# Designing a minibinder for a DUF6155 family protein

The target is a DUF6155 family protein from Longimicrobium sp.

Target sequence: MSSIQRRELKAFLNQLSKEQIIEQVAALCDAVPQAADFYRTKLRAGDDAKVAEEYKEKIRREFARRSTGGFRLSSTRKLVTDFDKIAASAATPVDLMLTYVEEGLDAVLYVGALDASFANSMVSMYRNAVHRIVQHDLQAEYGARCDALRAKGAPLGWALGDGLDEIYMEYLFDDPLEA

Starting binder: DEEKVKKLFKKILDKIFEEIREKGGSISLLIETFKETVKELGVEDEKIYKKLRKYFKKFVKEYKKKNK

The two are predicted to dock like this:
């Protein structure tokens, strides 16, 4: 957190009129795109998915990017955590997490090169998604997608493919039969 | 009942070992073979399926220990 504490911010805002607070929020949204996205997810019921799609496109661009230095995994993961902070539901962050993993797997399968840092990033994000799925009982919505990602990663073996297999077996394999 | 589950799991294991001999062992191969064989055997009872999953998880754990 910055140097501003929640108590101090609250005291400042309580000195303002409603109209002044509205102006403060509008200025914040103008200056900080993420703040605007926060309100976009709240203003209309369906807009959470539209905002998520914009974040997915940024993730896709990073993994499609041709780079002599490789992928910028930290900043790309930040897209996921930033969206998670503003999301209106539990489901759309999971969708974004699994998109990160899917795009990363596709990128490595296309390039044919894999290092430990990349493998850890994919396994870690997959684990985050799976934990969120279990926490919010989203197995019916996302279980099959998690299984498909596990299977896609299987040829990569070692730390990545084995890591996905282990997470799936630990948390999702106990799900009921799919009809 | 319990005898039925053990007979079904024996069939699943037979198929798993056949696949390992033909394709080489991997945890992903074990998972896919289990799923396909459960379908082929027509397992529709959730209680039976849950017991088969429990046996399978134990098998995978032992397989990893012996093949690491």
């Amino acid at each position: 957190m910055s140097s501003i504490q929640r108590r101090e911010l609250k005291a400042f805002l309580n000195q303002l009129s409603k109209e002044q607070i509205i102006e403060q929020v509008a200025a914040l949204c103008d200056a900080v795109p993420q703040a605007a996205d926060f309100y976009r997810t709240k203003l209309r019921a369906g807009d959470d998915a539209k905002v998520a799609e914009e974040y997915k496109e940024k993730i896709r661009r990073e993994f499609a990017r041709r780079s002599t230095g490789g992928f910028r995994l930290s900043s790309t993961r930040k897209l996921v955590t930033d969206f998670d902070k503003i999301a209106a539901s539990a489901a759309t962050p999971v969708d974004l997490m699994l998109t990160y993993v899917e795009e990363g797997l596709d990128a490595v399968l296309y390039v044919g090169a894999l290092d430990a840092s990349f493998a850890n990033s994919m396994v870690s994000m997959y684990r985050n998604a799976v934990h969120r799925i279990v926490q919010h009982d989203l197995q019916a919505e996302y279980g099959a997608r998690c299984d498909a990602l596990r299977a896609k990663g299987a040829p990569l073996g070692w730390a990545l493919g084995d890591g996905l297999d282990e997470i799936y077996m630990e948390y999702l394999f106990d799900d009921p039969l799919e009809a | 009942d319990e005898e039925k589950v053990k007979k079904l799991f024996k069939k699943i294991l037979d198929k798993i070992f056949e696949e390992i001999r033909e394709k080489g062992g991997s945890i992903s191969l074990l998972i896919e073979t289990f799923k396909e064989t459960v379908k082929e055997l027509g397992v529709e009872d959730e209680k039976i399926y849950k017991k088969l999953r429990k046996y399978f998880k134990k098998f995978v754990k032992e397989y990893k220990k012996k093949n690491k």

All structures and outcomes here are computed predictions, judged at the interface, rather than measurements.

## Binder helices 2 and 3

Problem: Trial 1 makes Lys35Tyr/Tyr49Arg in the starting binder. What happens?

Solution: Computed binding goes up. The starting design has no reliable placement on the target, but now Tyr35 hydrogen-bonds to target Tyr168 and rests against Phe173 and Leu177. Arg49 makes no lasting contact. A hydroxyl-bearing ring plausibly suits this patch, though neither substitution is tested alone. This design becomes the reference, the best so far.

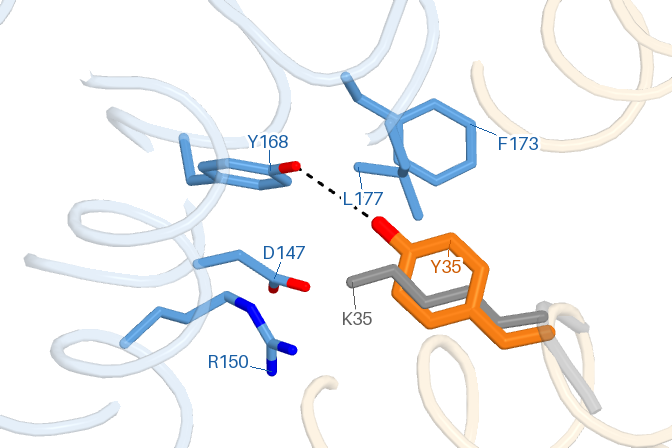
Lys35Tyr near target Tyr168, Phe173 and Leu177, with the old side chain gray, the new one orange and target residues blue. In every panel, a dashed line is a polar contact in that particular model; the text goes by what most predictions agree on, which may be fewer bonds.

Problem: Trial 2 tries Glu46Asp/Lys57Phe, both in helix 3. How does it compare?

Solution: Computed binding goes down sharply, and the placement becomes uncertain. Glu46 only grazes target Pro176, whereas Lys57 forms a salt bridge with target Asp174 and hydrogen-bonds to the backbone of Met169 and Glu170. Phenylalanine can do neither, making it the likelier cause.

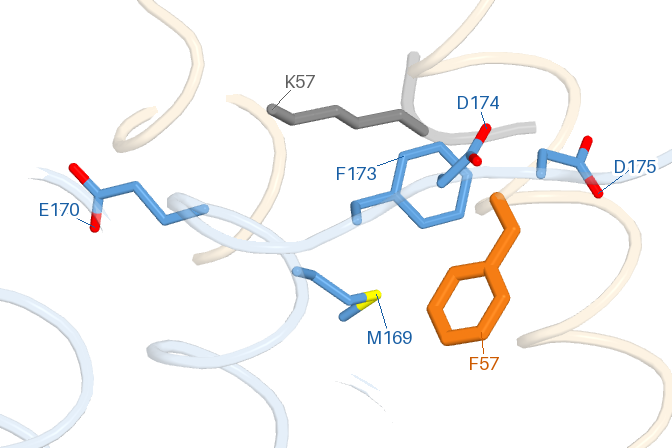
Lys57Phe beside target Met169, Glu170 and Asp174.

Problem: What does Glu46Gln/Arg53Lys do in trial 3?

Solution: Computed binding goes far down, with no dependable pose. Arg53 lies against target Phe173, and lysine keeps its charge but lacks its flat guanidinium group. That may matter, as may neutralizing Glu46.

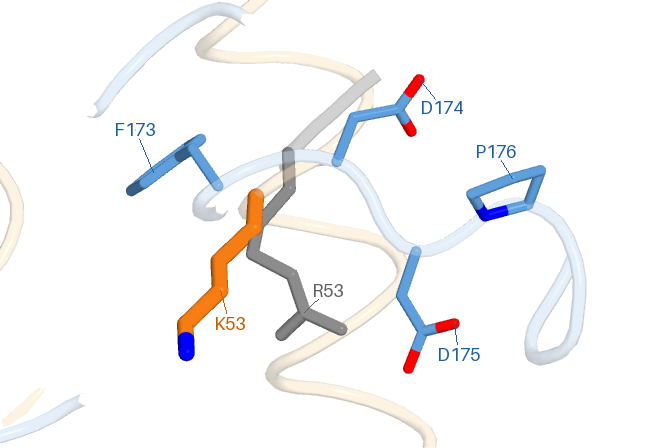
Arg53Lys near target Phe173 and Pro176.

Problem: Trial 4 makes a single substitution, Phe56His. What follows?

Solution: Computed binding goes down. Phe56 nestles against target Met169 and Phe173, and with histidine the binder has no clear placement. A smaller, more polar ring probably suits these nonpolar neighbors less well.

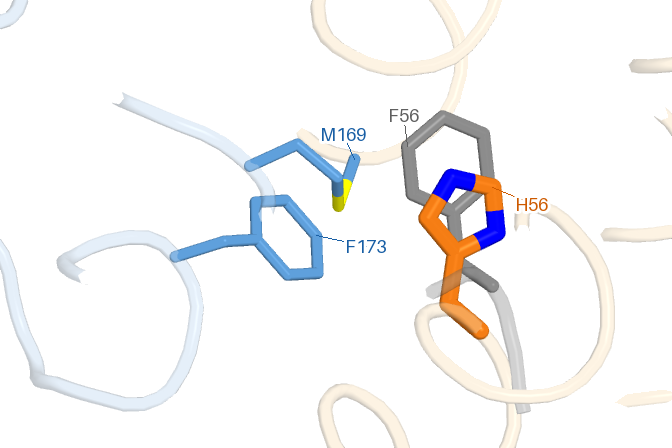
Phe56His beside target Met169 and Phe173.

Problem: How does Ser28Tyr/Arg53Met fare in trial 5?

Solution: Computed binding goes down steeply, leaving the pose unresolved. The backbone of Ser28 hydrogen-bonds to target Asp165, an approach that bulky tyrosine could obstruct. Methionine also removes the guanidinium of Arg53, which lies by target Phe173. Either could be responsible.

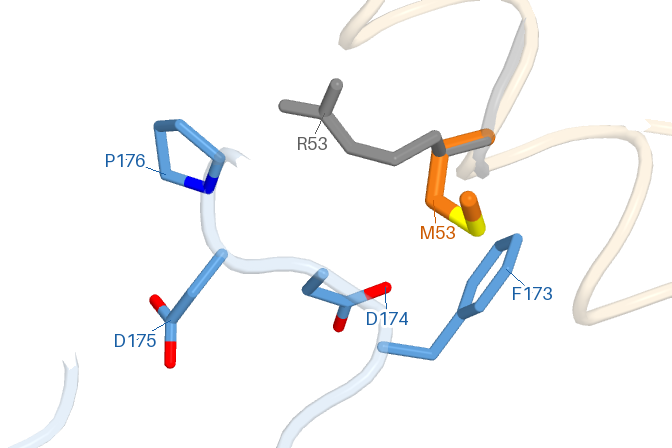
Arg53Met, laid onto the earlier design's pose, near target Phe173 and Asp174.

## Around binder positions 31 and 32

Problem: Trial 6 pairs Ile31Tyr/Lys64Ala, in helices 2 and 3. What is the effect?

Solution: Computed binding goes down by a wide margin, and no trustworthy pose emerges. Ile31 fits against target Arg150 and Met169, where tyrosine may be too large. Alanine, meanwhile, removes the long, positive side chain with which Lys64 reaches target Glu166.

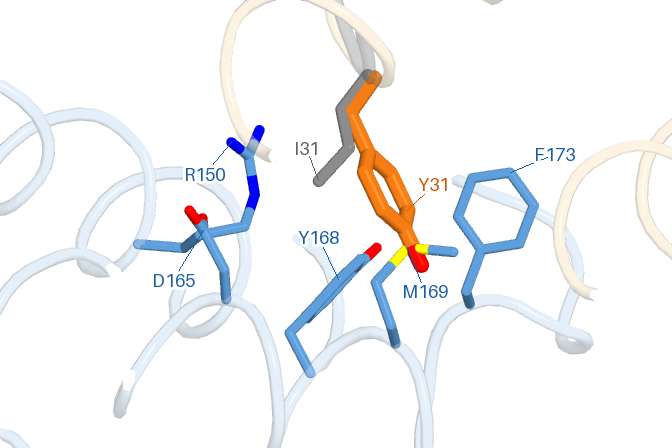
Ile31Tyr, laid onto the earlier design's pose, near target Arg150 and Met169.

Problem: Trial 7 tests Ile27Tyr/Tyr35Lys, both in helix 2. Which way does it go?

Solution: Computed binding goes down, with the placement in doubt. Restoring lysine removes the ring that meets target Tyr168, Phe173 and Leu177. This fits a role for Tyr35, but Ile27, which touches target Asp165, changes too.

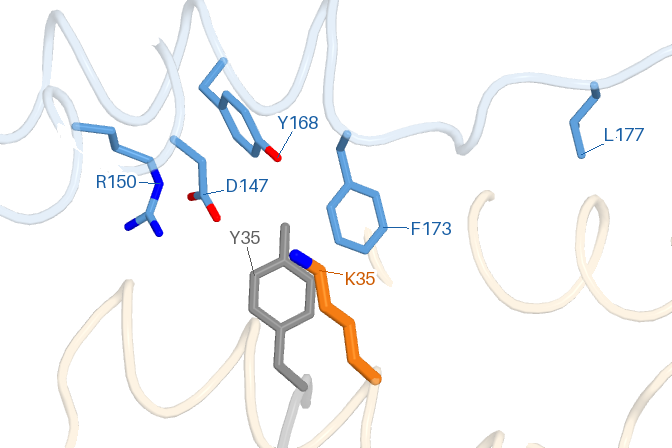
Tyr35Lys near target Tyr168, Phe173 and Leu177.

Problem: What comes of Ile31His/Lys57Arg in trial 8?

Solution: There is a large fall in computed binding, and the pose is unreliable. Histidine brings a polar ring to where Ile31 meets target Met169. Arginine retains the charge of Lys57, but its broader tip may fit poorly among target Met169, Glu170 and Asp174. The two effects cannot be separated.

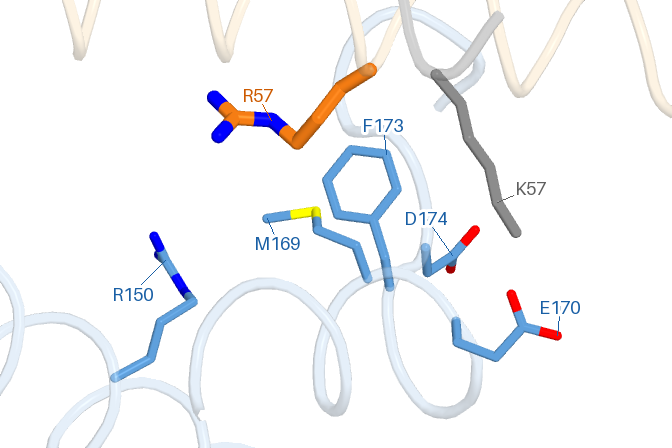
Lys57Arg beside target Met169, Glu170 and Asp174.

Problem: Trial 9 shortens an acidic side chain in helix 2 with Glu32Asp. What results?

Solution: Computed binding goes up. Asp32 keeps the salt bridge to target Arg150, and elsewhere binder Arg53 gains contact with target Pro176. The shorter side chain may hold the same charge pair while letting the binder settle more closely. This becomes the reference.

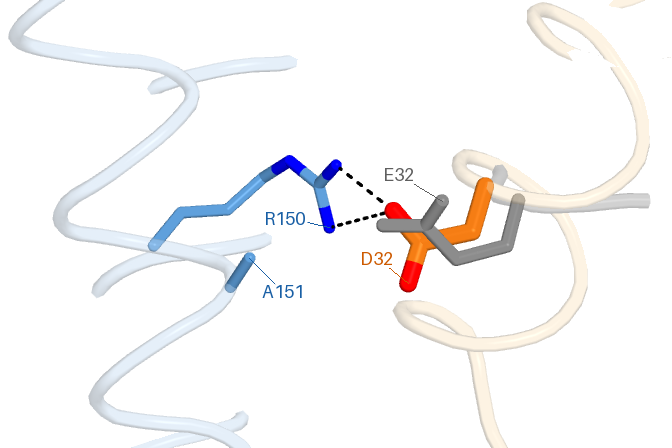
Glu32Asp beside target Arg150 and Ala151.

Problem: Trial 10 introduces Ile31Leu/Glu46Leu. How does the design respond?

Solution: Computed binding goes down heavily, and the placement is no longer secure. Leucine matches isoleucine in size but branches differently, which may spoil the fit against target Arg150 and Met169. Replacing Glu46, now resting on target Pro176, could also contribute.

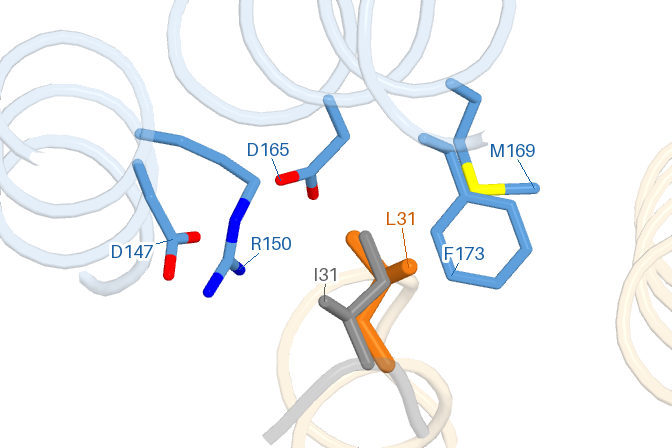
Ile31Leu near target Arg150, Met169 and Phe173.

Problem: And Ile31Ala/Arg53Trp, in trial 11?

Solution: Computed binding goes far down, without a credible pose. Alanine probably leaves a gap beside target Met169. In the reference, Arg53 hydrogen-bonds to the backbone of target Phe173 and Asp174 and touches Pro176, an arrangement that rigid tryptophan is unlikely to reproduce.

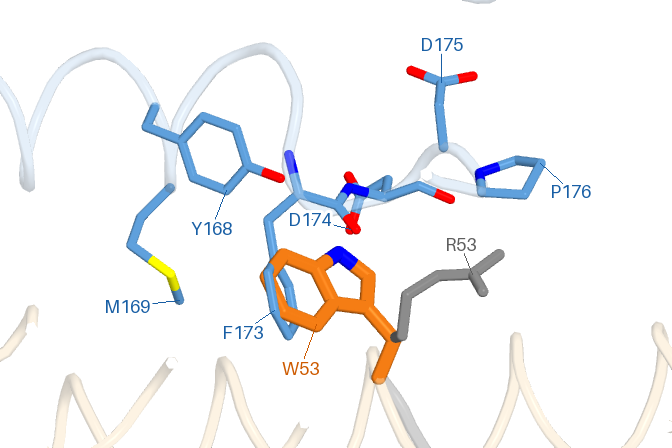
Arg53Trp, laid onto the earlier design's pose, near target Phe173, Asp174 and Pro176.

## Binder positions 16 and 40

Problem: Trial 12 makes Ile16Val/Glu40Asp, in helices 1 and 2. What happens?

Solution: Computed binding goes up, and this design becomes the reference. Neither position touches the target consistently before or after, and binder Phe56 loses its contact with target Met169. The contacts do not explain the gain.

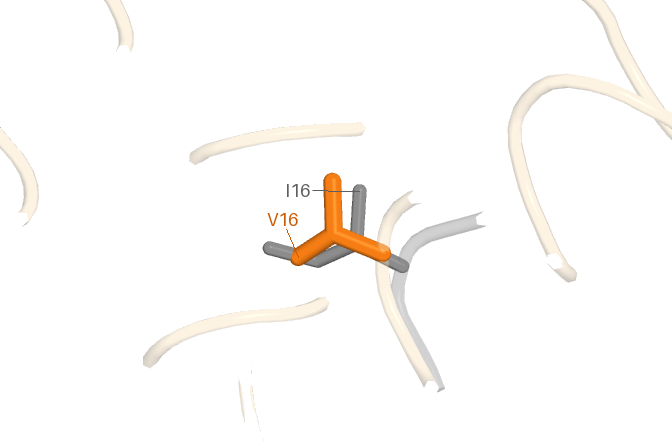
Ile16Val, with no target residue close enough to draw.

## Around binder position 56

Problem: Trial 13 swaps one nonpolar side chain for another with Phe56Leu. What is the outcome?

Solution: Computed binding goes down sharply. Leu56 still touches target Phe173, but other contacts shift. Binder Ile27 gains target Met169 and binder Ile31 gains target Phe173, while binder Tyr35 and Lys57 lose their packing against target Tyr168 and Phe173, respectively. The phenyl ring seems to help seat the whole interface.

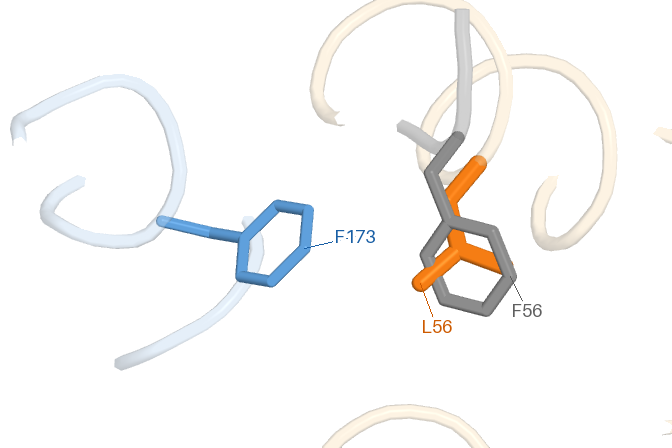
Phe56Leu beside target Phe173.

Problem: Trial 14 applies Phe56His to the current reference. How does it do here?

Solution: Computed binding goes down, this time greatly. His56 stays against target Phe173, yet binder Tyr35 loses its packing against target Tyr168, binder Arg53 leaves target Pro176, and binder Lys57 loses its hydrogen bond to the target's Met169 backbone. Together with the leucine result, this suggests that the position needs a large ring that is also nonpolar.

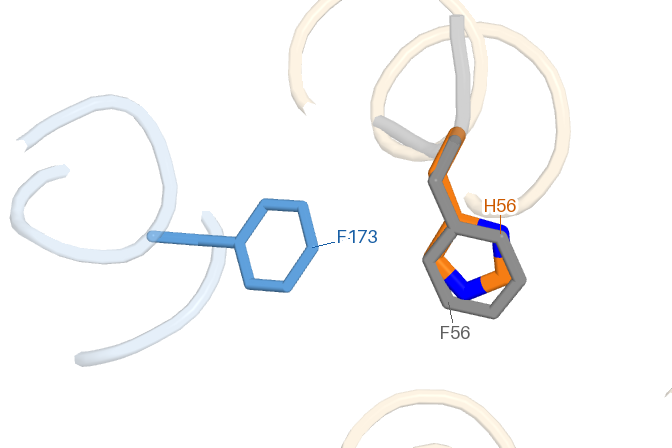
Phe56His beside target Phe173.

Problem: What does Ser28Asn/Phe56Val do in trial 15?

Solution: Computed binding goes down a long way, and the pose becomes doubtful. In the reference, Ser28 hydrogen-bonds to target Arg150 and Asp165, a spot where asparagine may not fit. Valine removes the ring beside target Phe173, which could be enough, judging by the single substitutions.

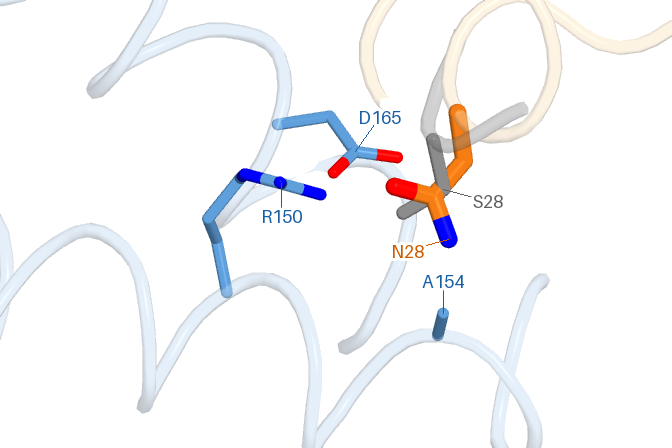
Ser28Asn, laid onto the earlier design's pose, near target Arg150, Ala154 and Asp165.

## The start of binder helix 2 and the end of helix 3

Problem: Trial 16 tries Ile27Leu/Leu29Val. How does it compare?

Solution: Computed binding goes up. Ile27 touches target Asp165, and Leu27 extends that contact to Glu166, perhaps lying along the carbon portions of these acidic side chains. Position 29 has no lasting target contact in either form. Leu27 is the more visible explanation, though it is not tested alone. Both substitutions enter the reference.

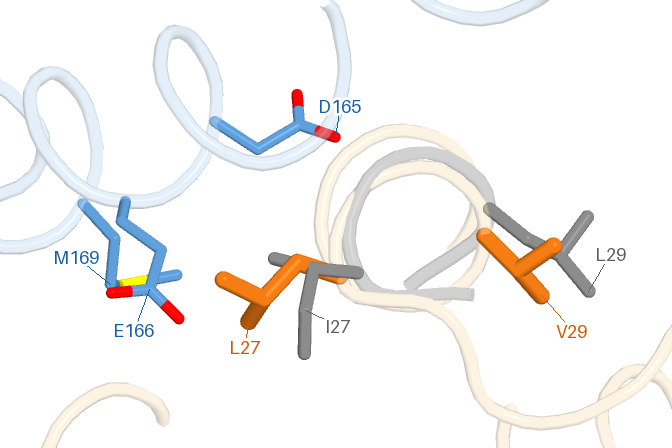
Ile27Leu/Leu29Val near target Asp165, Glu166 and Met169.

Problem: Trial 17 makes Lys57Leu alone. What follows?

Solution: Computed binding goes down steeply, and the binder has no convincing placement. Leucine might imitate the way lysine's carbon chain lies against target Met169 and Phe173, but it cannot form the salt bridge to Asp174 or the hydrogen bonds to the target's backbone. The amino group is probably central here.

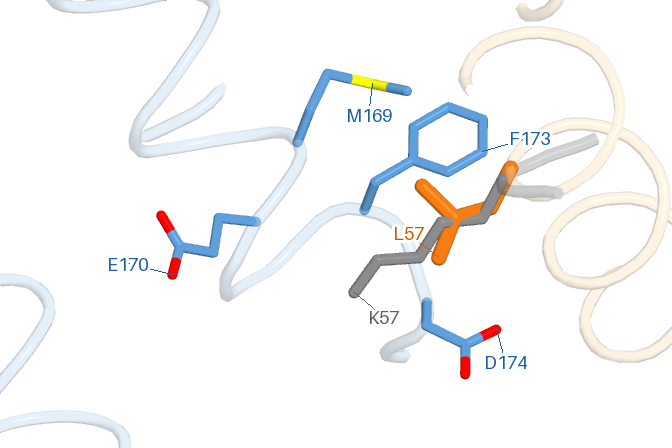
Lys57Leu beside target Met169, Glu170, Phe173 and Asp174.

Problem: Trial 18 combines Asp14Pro/Lys64Arg, in helices 1 and 3. What is the effect?

Solution: Computed binding stays about level, so the reference is unchanged. Arg64 preserves the salt bridge that Lys64 makes with target Glu166, suggesting that either positive residue serves. Proline often disturbs helices, but position 14 makes no regular target contact and the pair shows no clear net cost.

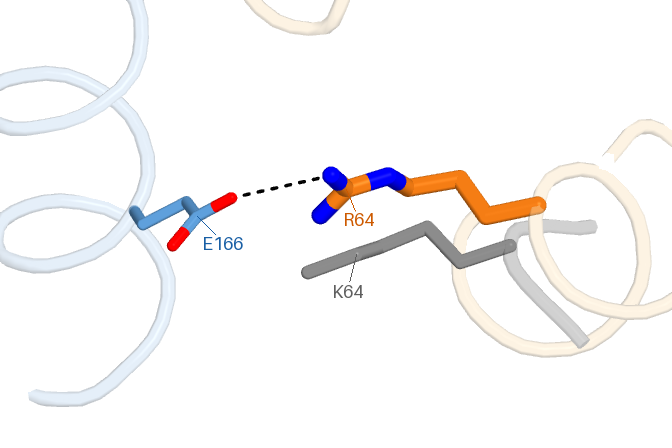
Lys64Arg beside target Glu166.

## The interface as a whole

The best design comes from trial 16 and carries Ile16Val/Ile27Leu/Leu29Val/Glu32Asp/Lys35Tyr/Glu40Asp/Tyr49Arg. Its computed binding is far above that of the start, and its interface is predicted with confidence.

Final binder: DEEKVKKLFKKILDKVFEEIREKGGSLSVLIDTFYETVKDLGVEDEKIRKKLRKYFKKFVKEYKKKNK

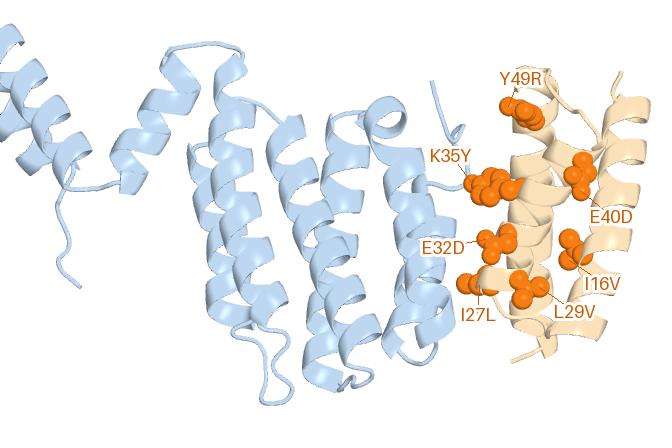
The final complex, with the target pale blue, the binder pale orange and side chains that differ from the start shown as orange spheres.

The predictions favor a binder that uses helices 2 and 3 to cover the target's nonpolar Met169 and Phe173. Binder Ile31 and Val60 meet the methionine, while the rings of Phe34, Tyr35 and Phe56 gather around the phenylalanine. Tyr35 also hydrogen-bonds to target Tyr168, and binder Leu27 extends the contact over target Asp165 and Glu166.

Around this center, the predictions favor complementary charges: aspartate at binder position 32 for target Arg150, lysine at 57 for target Asp174, and lysine or arginine at 64 for target Glu166. Binder Arg53 lies along the target loop from Phe173 to Pro176 and hydrogen-bonds to its backbone, while binder Ser28 bonds through its own backbone to target Asp165.

The clearest things to avoid are a smaller or more polar residue at binder position 56 and a nonpolar one at 57. Every replacement of binder Ser28, Ile31, Glu46 or Arg53 also comes with lower computed binding, but always alongside another substitution, so the case for keeping each is less certain.